# Designing a minibinder for Fe2+ transport system protein A

Our target is Fe2+ transport system protein A from Eubacteriales.

Target sequence: MMTLDKVRRGDMIKIVSIGSAGIKENALRMGINEGAVLTCAEVIPAGPVVLGKHRQEIAIGRNLARSINVELLARVGEARSVNSKLSGEPC

Starting minibinder: GEEVFIFPAFRLSESGDIVKLIDIFISSDGEMLIKRRDVSPSEAEKLLKDFIEVSLEEILEVLEKEAREENYPDMPAETRQEIQAFIEYIKKRQ

Every structure and outcome here is a computed prediction, and none rests on a binding measurement.

## Round 1

We begin with two binder mutations, E to K at position 31 and F to I at position 86. E31, on strand 4, hydrogen-bonds to target S20 and rests against I23 and L64. F86, on helix 3, covers target P48 and A59.

The pair is predicted to weaken binding greatly, and no reliable complex emerges. The charge reversal, the lost ring or both could be responsible.

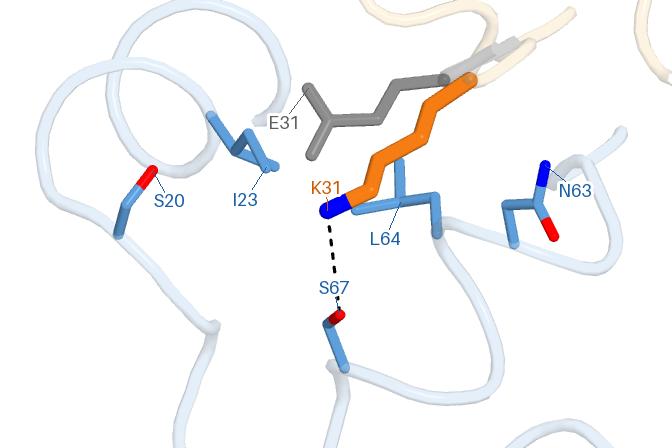
E to K at position 31 near target S20, I23 and L64, with the old side chain gray, the new one orange and target residues blue. These views use one predicted model apiece and draw its polar contacts as dashes; the text follows the consensus of the predictions, so the two can differ.

## Round 2

Next come L to V at position 33 and E to Q at position 82. From strand 4, L33 reaches target A27, M30, I60 and L64. From helix 3, E82 meets target G47 and G61 and hydrogen-bonds to the backbone of R62.

The calculation disfavors this variant and cannot place it with confidence. Valine may be too short for the hydrophobic patch, or glutamine may be a poorer partner for that backbone.

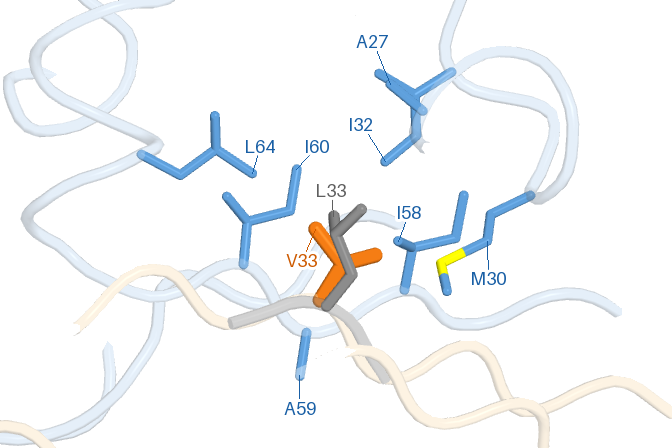
L to V at position 33, with target A27, M30, I60 and L64.

## Round 3

Now consider D to P at position 29, in a binder loop whose backbone hydrogen-bonds to target N63.

The modelled interface improves greatly, and this becomes the running best. P29 has no lasting contact with the target, but binder V4 now reaches target G22 and I23, and binder F25 reaches target M30. Proline restricts the backbone, so it may hold the loop in a shape that seats these nearby strands better.

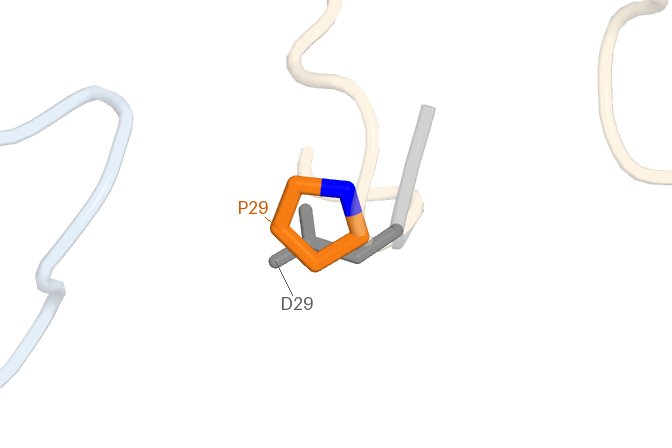
D to P at position 29, with no target residue near enough to draw.

## Round 4

We change I to V at position 34 and Y to R at position 89. On strand 4, I34 pairs its backbone with target A59. On helix 3, Y89 lies across target E42, I44 and V50 and hydrogen-bonds to E57.

These mutations are expected to reduce affinity sharply, and they leave no trustworthy pose. Valine can still make backbone bonds, so the lost ring is the likelier suspect, though this pair cannot prove it.

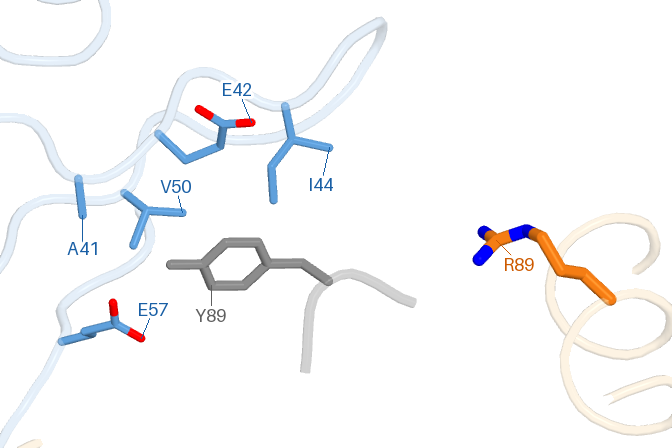
Y to R at position 89, overlaid on the earlier pose beside target E42, I44, V50 and E57.

## Round 5

Here we have E to T at position 31 and E to L at position 78. E31 engages target S20, I23 and L64, while E78, on helix 3, only grazes target N63.

The variant underperforms badly in silico. It docks differently, with T31 against target I58 and L78 against target G61. Those new contacts apparently cannot make up for the original arrangement.

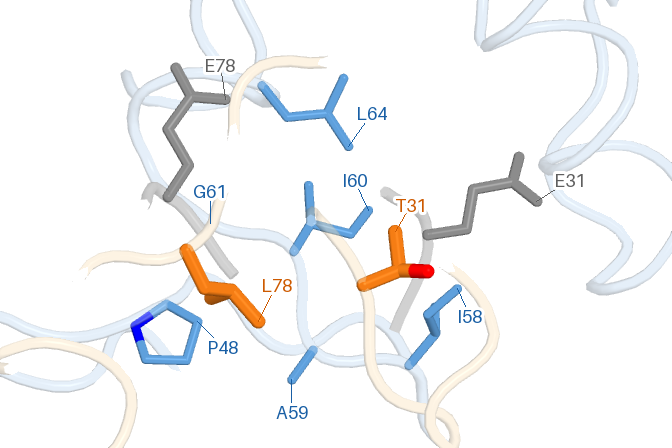
E to T at position 31 and E to L at position 78 near target I58 and G61, with the old binder overlaid on the new pose.

## Round 6

Both mutations fall on strand 4: K to N at position 35 and D to R at position 38. K35 leans on target M30 and Q56, and D38 pairs its backbone with target R55.

The modelled interface deteriorates severely. Neither new residue keeps a stable contact, and binder V4 and F25 let go of target I23. An arginine beside target R55 could be repelled, loosening the strand's end.

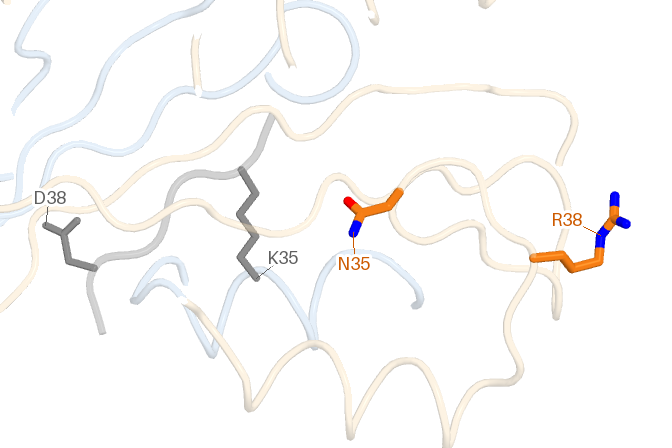
K to N at position 35 and D to R at position 38, with the old binder overlaid on the new pose and no target residue within drawing range.

## Round 7

Take S to D at position 27, with I to V at position 34. S27, on strand 3, brushes target I23, and I34 bonds to the backbone of target A59.

The calculation strongly disfavors the pair. V34 keeps the backbone bond and D27 skims target S20, but binder V4 loses target I23 and binder L33 loses target L64. A charge near the hydrophobic patch may be costly, although the smaller valine could also matter.

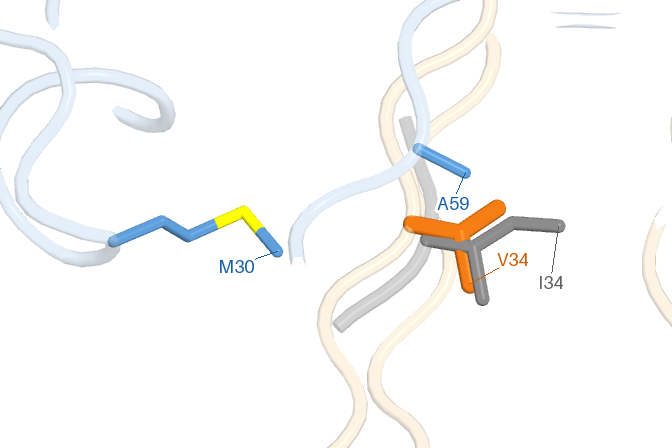
I to V at position 34, with target M30 and A59.

## Round 8

This round combines R to A at position 36 with Y to R at position 89. R36, on strand 4, holds target E57 through a backbone bond and a salt bridge. Y89 hydrogen-bonds to that same glutamate.

Predicted binding is much weaker, with no dependable placement. Alanine cannot form the salt bridge, but we cannot separate that loss from the tyrosine's.

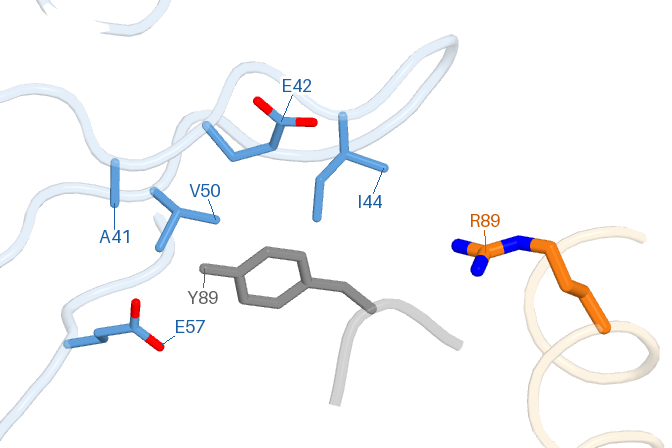
Y to R at position 89, superimposed on the earlier pose near target I44, V50 and E57.

## Round 9

What does Y to R at position 89 do alone? Recall that the tyrosine spans target E42, I44, V50 and E57.

It is expected to reduce affinity greatly, and no convincing complex forms. Two target glutamates make arginine look attractive, yet I44 and V50 probably need the broad face of a ring. This mutation alone could account for rounds 4 and 8.

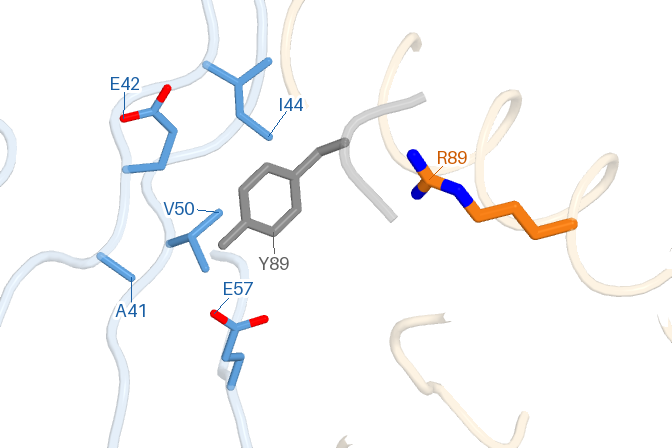
Y to R at position 89, set onto the earlier pose among target E42, I44, V50 and E57.

## Round 10

Now we change L to F at position 33. In the running best, this leucine nestles among target N26, A27, M30, I58 and L64.

The modelled interface deteriorates markedly. The ring reaches target I32 and I60, but binder V4 loses target G22 and I23, and binder F25 also comes off I23. Extra bulk may prop the neighboring strands away from the target helix.

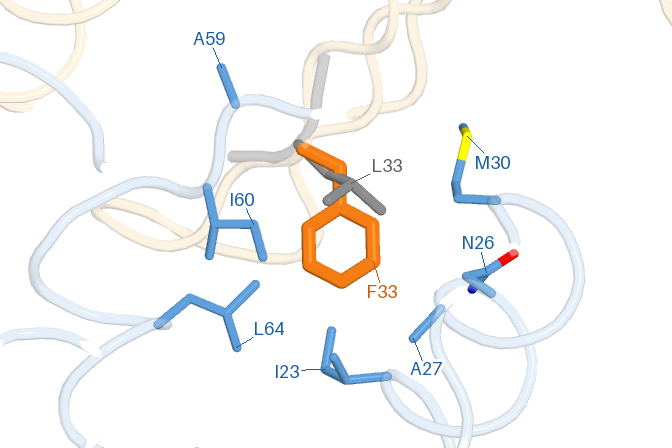
L to F at position 33, surrounded by target N26, A27, M30, I60 and L64.

## Round 11

Next are K to N at position 35 and Q to K at position 81. K35 touches target M30 and Q56, whereas Q81, on helix 3, has no regular target partner.

Predicted affinity is essentially unchanged, so the running best stays. N35 keeps both contacts and hydrogen-bonds to target Q56, while K81 remains unengaged. Asparagine seems tolerated, which points toward the arginine at position 38 as the trouble in round 6.

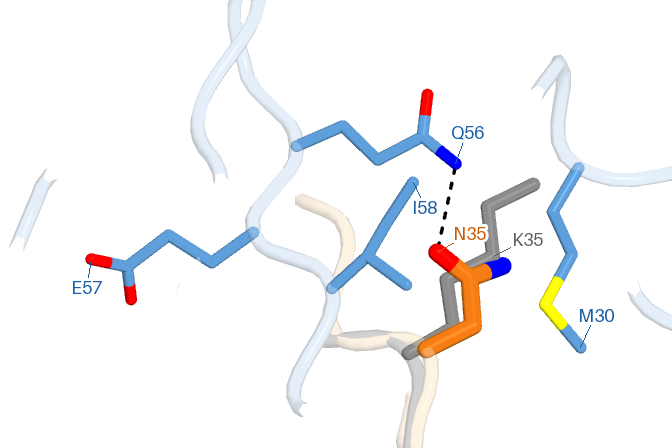
K to N at position 35, beside target M30 and Q56.

## Round 12

Near the binder's amino terminus, we change E to W at position 2 and V to T at position 4. The loop residue E2 touches target A21 and G22, and V4, on strand 1, touches target G22 and I23.

This design underperforms heavily in silico. Neither replacement settles on the target, and binder F25, E31 and E82 each lose some packing. Tryptophan's bulk or threonine's polarity may disturb how this edge sits.

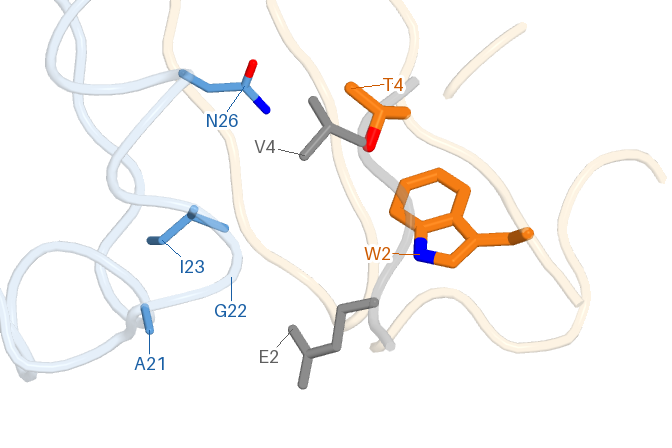
E to W at position 2 and V to T at position 4, near target A21, G22 and I23.

## Round 13

We pair I to V at position 26 with K to N at position 35. I26, on strand 3, only just reaches target I23, while K35 lies against target M30 and Q56.

The calculation finds little difference, and neither mutation is kept. V26 has no persistent contact, and N35 again hydrogen-bonds to target Q56. Notice that binder V4 loses target G22 and I23 here too, so that loss alone probably does not explain the earlier setbacks.

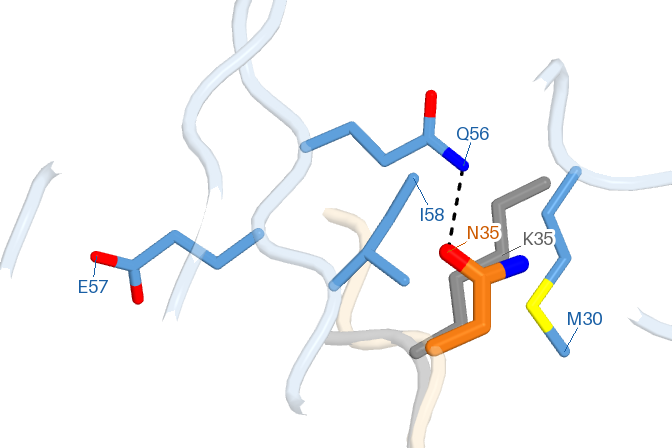
K to N at position 35, with target M30, Q56, E57 and I58.

## Round 14

Consider F to Y at position 25 and R to A at position 93. F25, on strand 3, covers target I23, N26 and M30. R93, on helix 3, forms a salt bridge with target E57.

The pair is predicted to weaken binding substantially. Y25 retains only target N26, A93 makes no lasting contact, and binder E31 loses its bond to target S20. A new bridge from binder E78 to target R66 does not compensate. The added hydroxyl, the missing charge or both may be to blame.

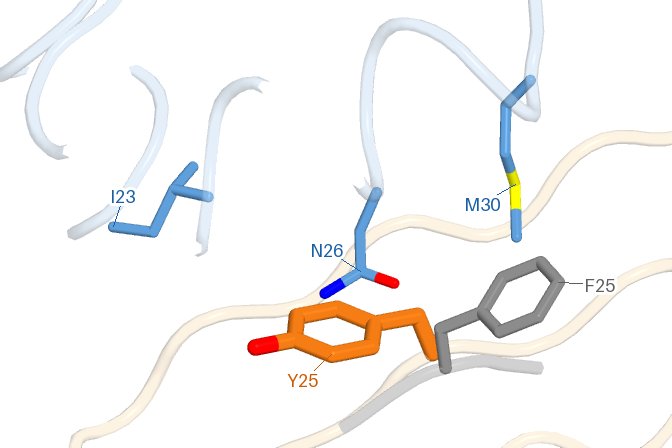
F to Y at position 25, facing target I23, N26 and M30.

## Round 15

Now come E to R at position 31 and R to S at position 93. E31 contacts target S20, I23 and L64, and R93 pairs with target E57.

The variant is strongly disfavored by the calculation. R31 still bonds to target S20 and touches L64, but leaves I23, and S93 offers no salt bridge. Other packing shifts too. The lost bridge echoes round 14, though the charge reversal at position 31 is also a plausible cause.

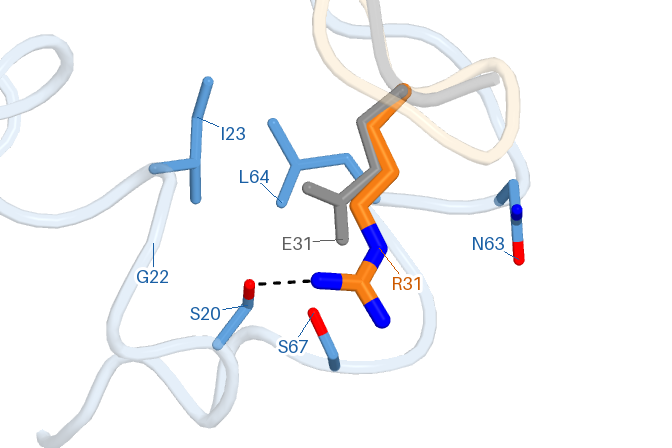
E to R at position 31, near target S20, I23, N63 and L64.

## Round 16

On strand 4, we change K to R at position 35 and D to F at position 38. K35 rests on target M30 and Q56, and D38 holds target R55 through the backbone.

The mutations are expected to enhance affinity, and both join P29 in the running best. R35 keeps lysine's partners. F38 preserves the backbone bond and adds packing against target R55 and Q56, whose long side chains can support a ring. That is a plausible source of the gain, but neither mutation is tested alone.

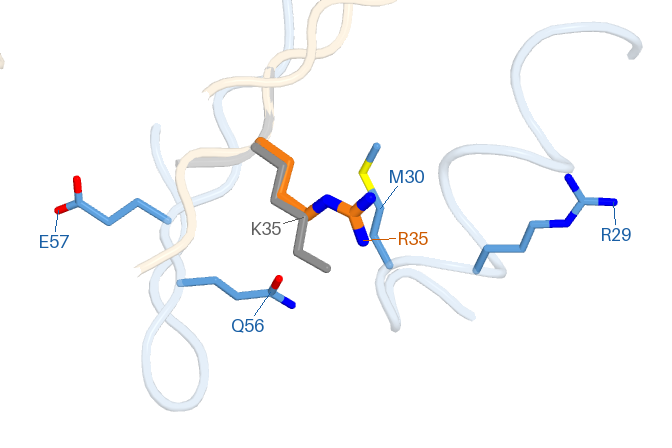
K to R at position 35, with target R29, M30, Q56 and E57.

## Round 17

Here are D to S at position 23 and Y to R at position 89. D23, on strand 3, has no consistent target contact, while Y89 still covers target E42, I44, V50 and E57.

The modelled interface deteriorates drastically, leaving the pose uncertain. Given round 9, replacing the tyrosine is probably explanation enough.

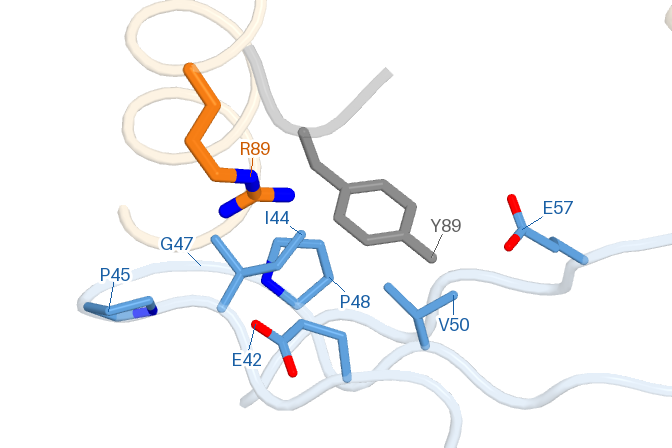
Y to R at position 89, mapped onto the earlier pose near target E42, I44, V50 and E57.

## Round 18

We try S to N at position 13 and E to N at position 31. S13 sits in a loop without a stable target partner. E31 bonds to target S20 and lies against I23, N63 and L64.

Binding is predicted to weaken sharply, and the binder finds no reliable position. Asparagine is shorter and uncharged, so it may fail to reproduce glutamate's contacts, although an effect from position 13 remains possible.

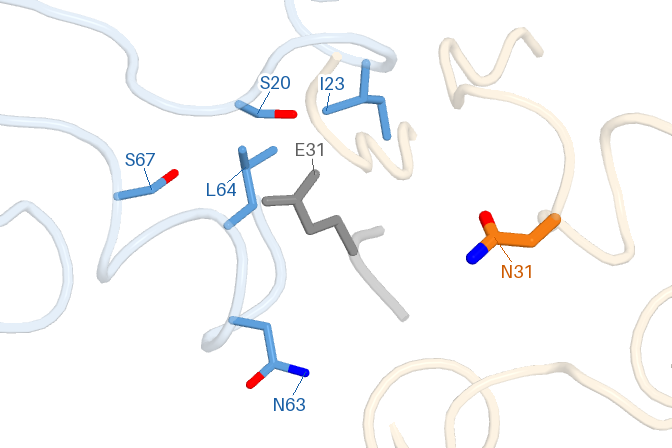
E to N at position 31, overlaid on the earlier pose beside target S20, I23, N63 and L64.

## Round 19

Now take E to Y at position 82. The glutamate fits against target G47, P48 and G61 and hydrogen-bonds to the backbone of R62.

This mutation underperforms severely in silico, with no credible docking. The site probably suits a carboxylate that can approach the backbone closely, which would also fit the glutamine result in round 2.

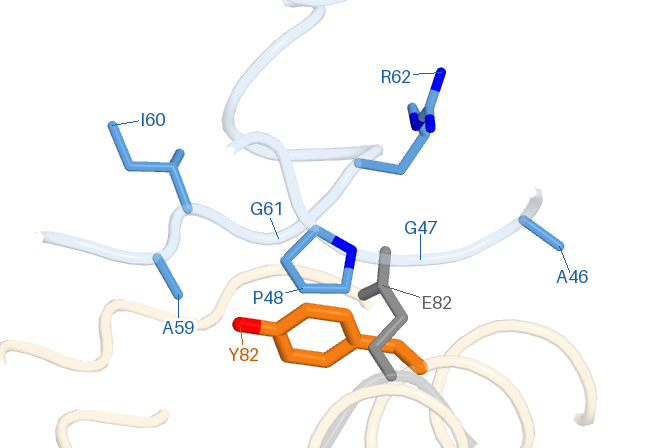
E to Y at position 82, with target G47, P48, G61 and R62.

## What this target wants

The overall best comes from round 16 and carries D to P at position 29, K to R at position 35 and D to F at position 38. Its interface is modelled with confidence, and the calculation strongly favors it over the start.

Final sequence: GEEVFIFPAFRLSESGDIVKLIDIFISSPGEMLIRRRFVSPSEAEKLLKDFIEVSLEEILEVLEKEAREENYPDMPAETRQEIQAFIEYIKKRQ

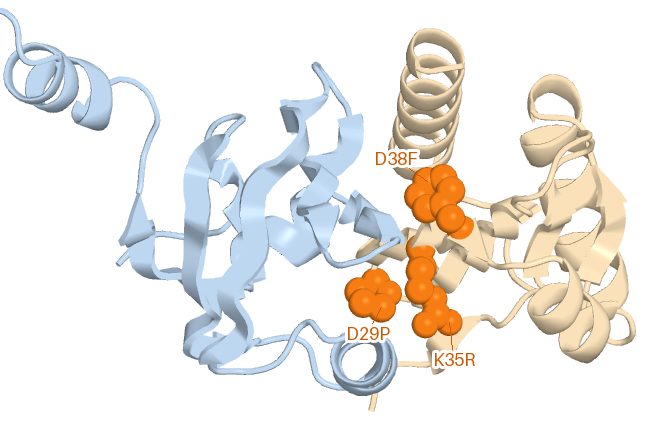
The whole final complex, with the target pale blue, the binder pale orange and side chains that differ from the start as orange spheres.

The predictions favor a binder that pairs a strand with the target's exposed strand edge. Binder positions 32, 34, 36 and 38 make backbone hydrogen bonds to target G61, A59, E57 and R55, respectively. Proline at position 29, just before that strand, gives the one large gain traceable to a single mutation, perhaps by shaping the loop. Arginine at 35 and phenylalanine at 38 are favored together, and asparagine appears tolerated at 35.

Against the target's hydrophobic patch around I23, A27, M30 and L64, the models prefer leucine at binder position 33, supported by phenylalanine at 25. Glutamate at 31 borders this patch and bonds to target S20. Every variant replacing it fares much worse, though always alongside another mutation.

On binder helix 3, the calculations favor glutamate at 82 against the target backbone and tyrosine at 89 over target I44 and V50. The best design also keeps F86 on target V50 and A59, and both R36 and R93 paired with target E57.

The predictions argue most directly against phenylalanine at binder position 33, tyrosine at 82 and arginine at 89. Paired mutations also cast doubt on aspartate at 27, arginine at 38, added bulk at 2 or polarity at 4, and removal of R93. Overall, they favor keeping the strand pairing intact and matching side chains to their sites in size and shape as well as charge.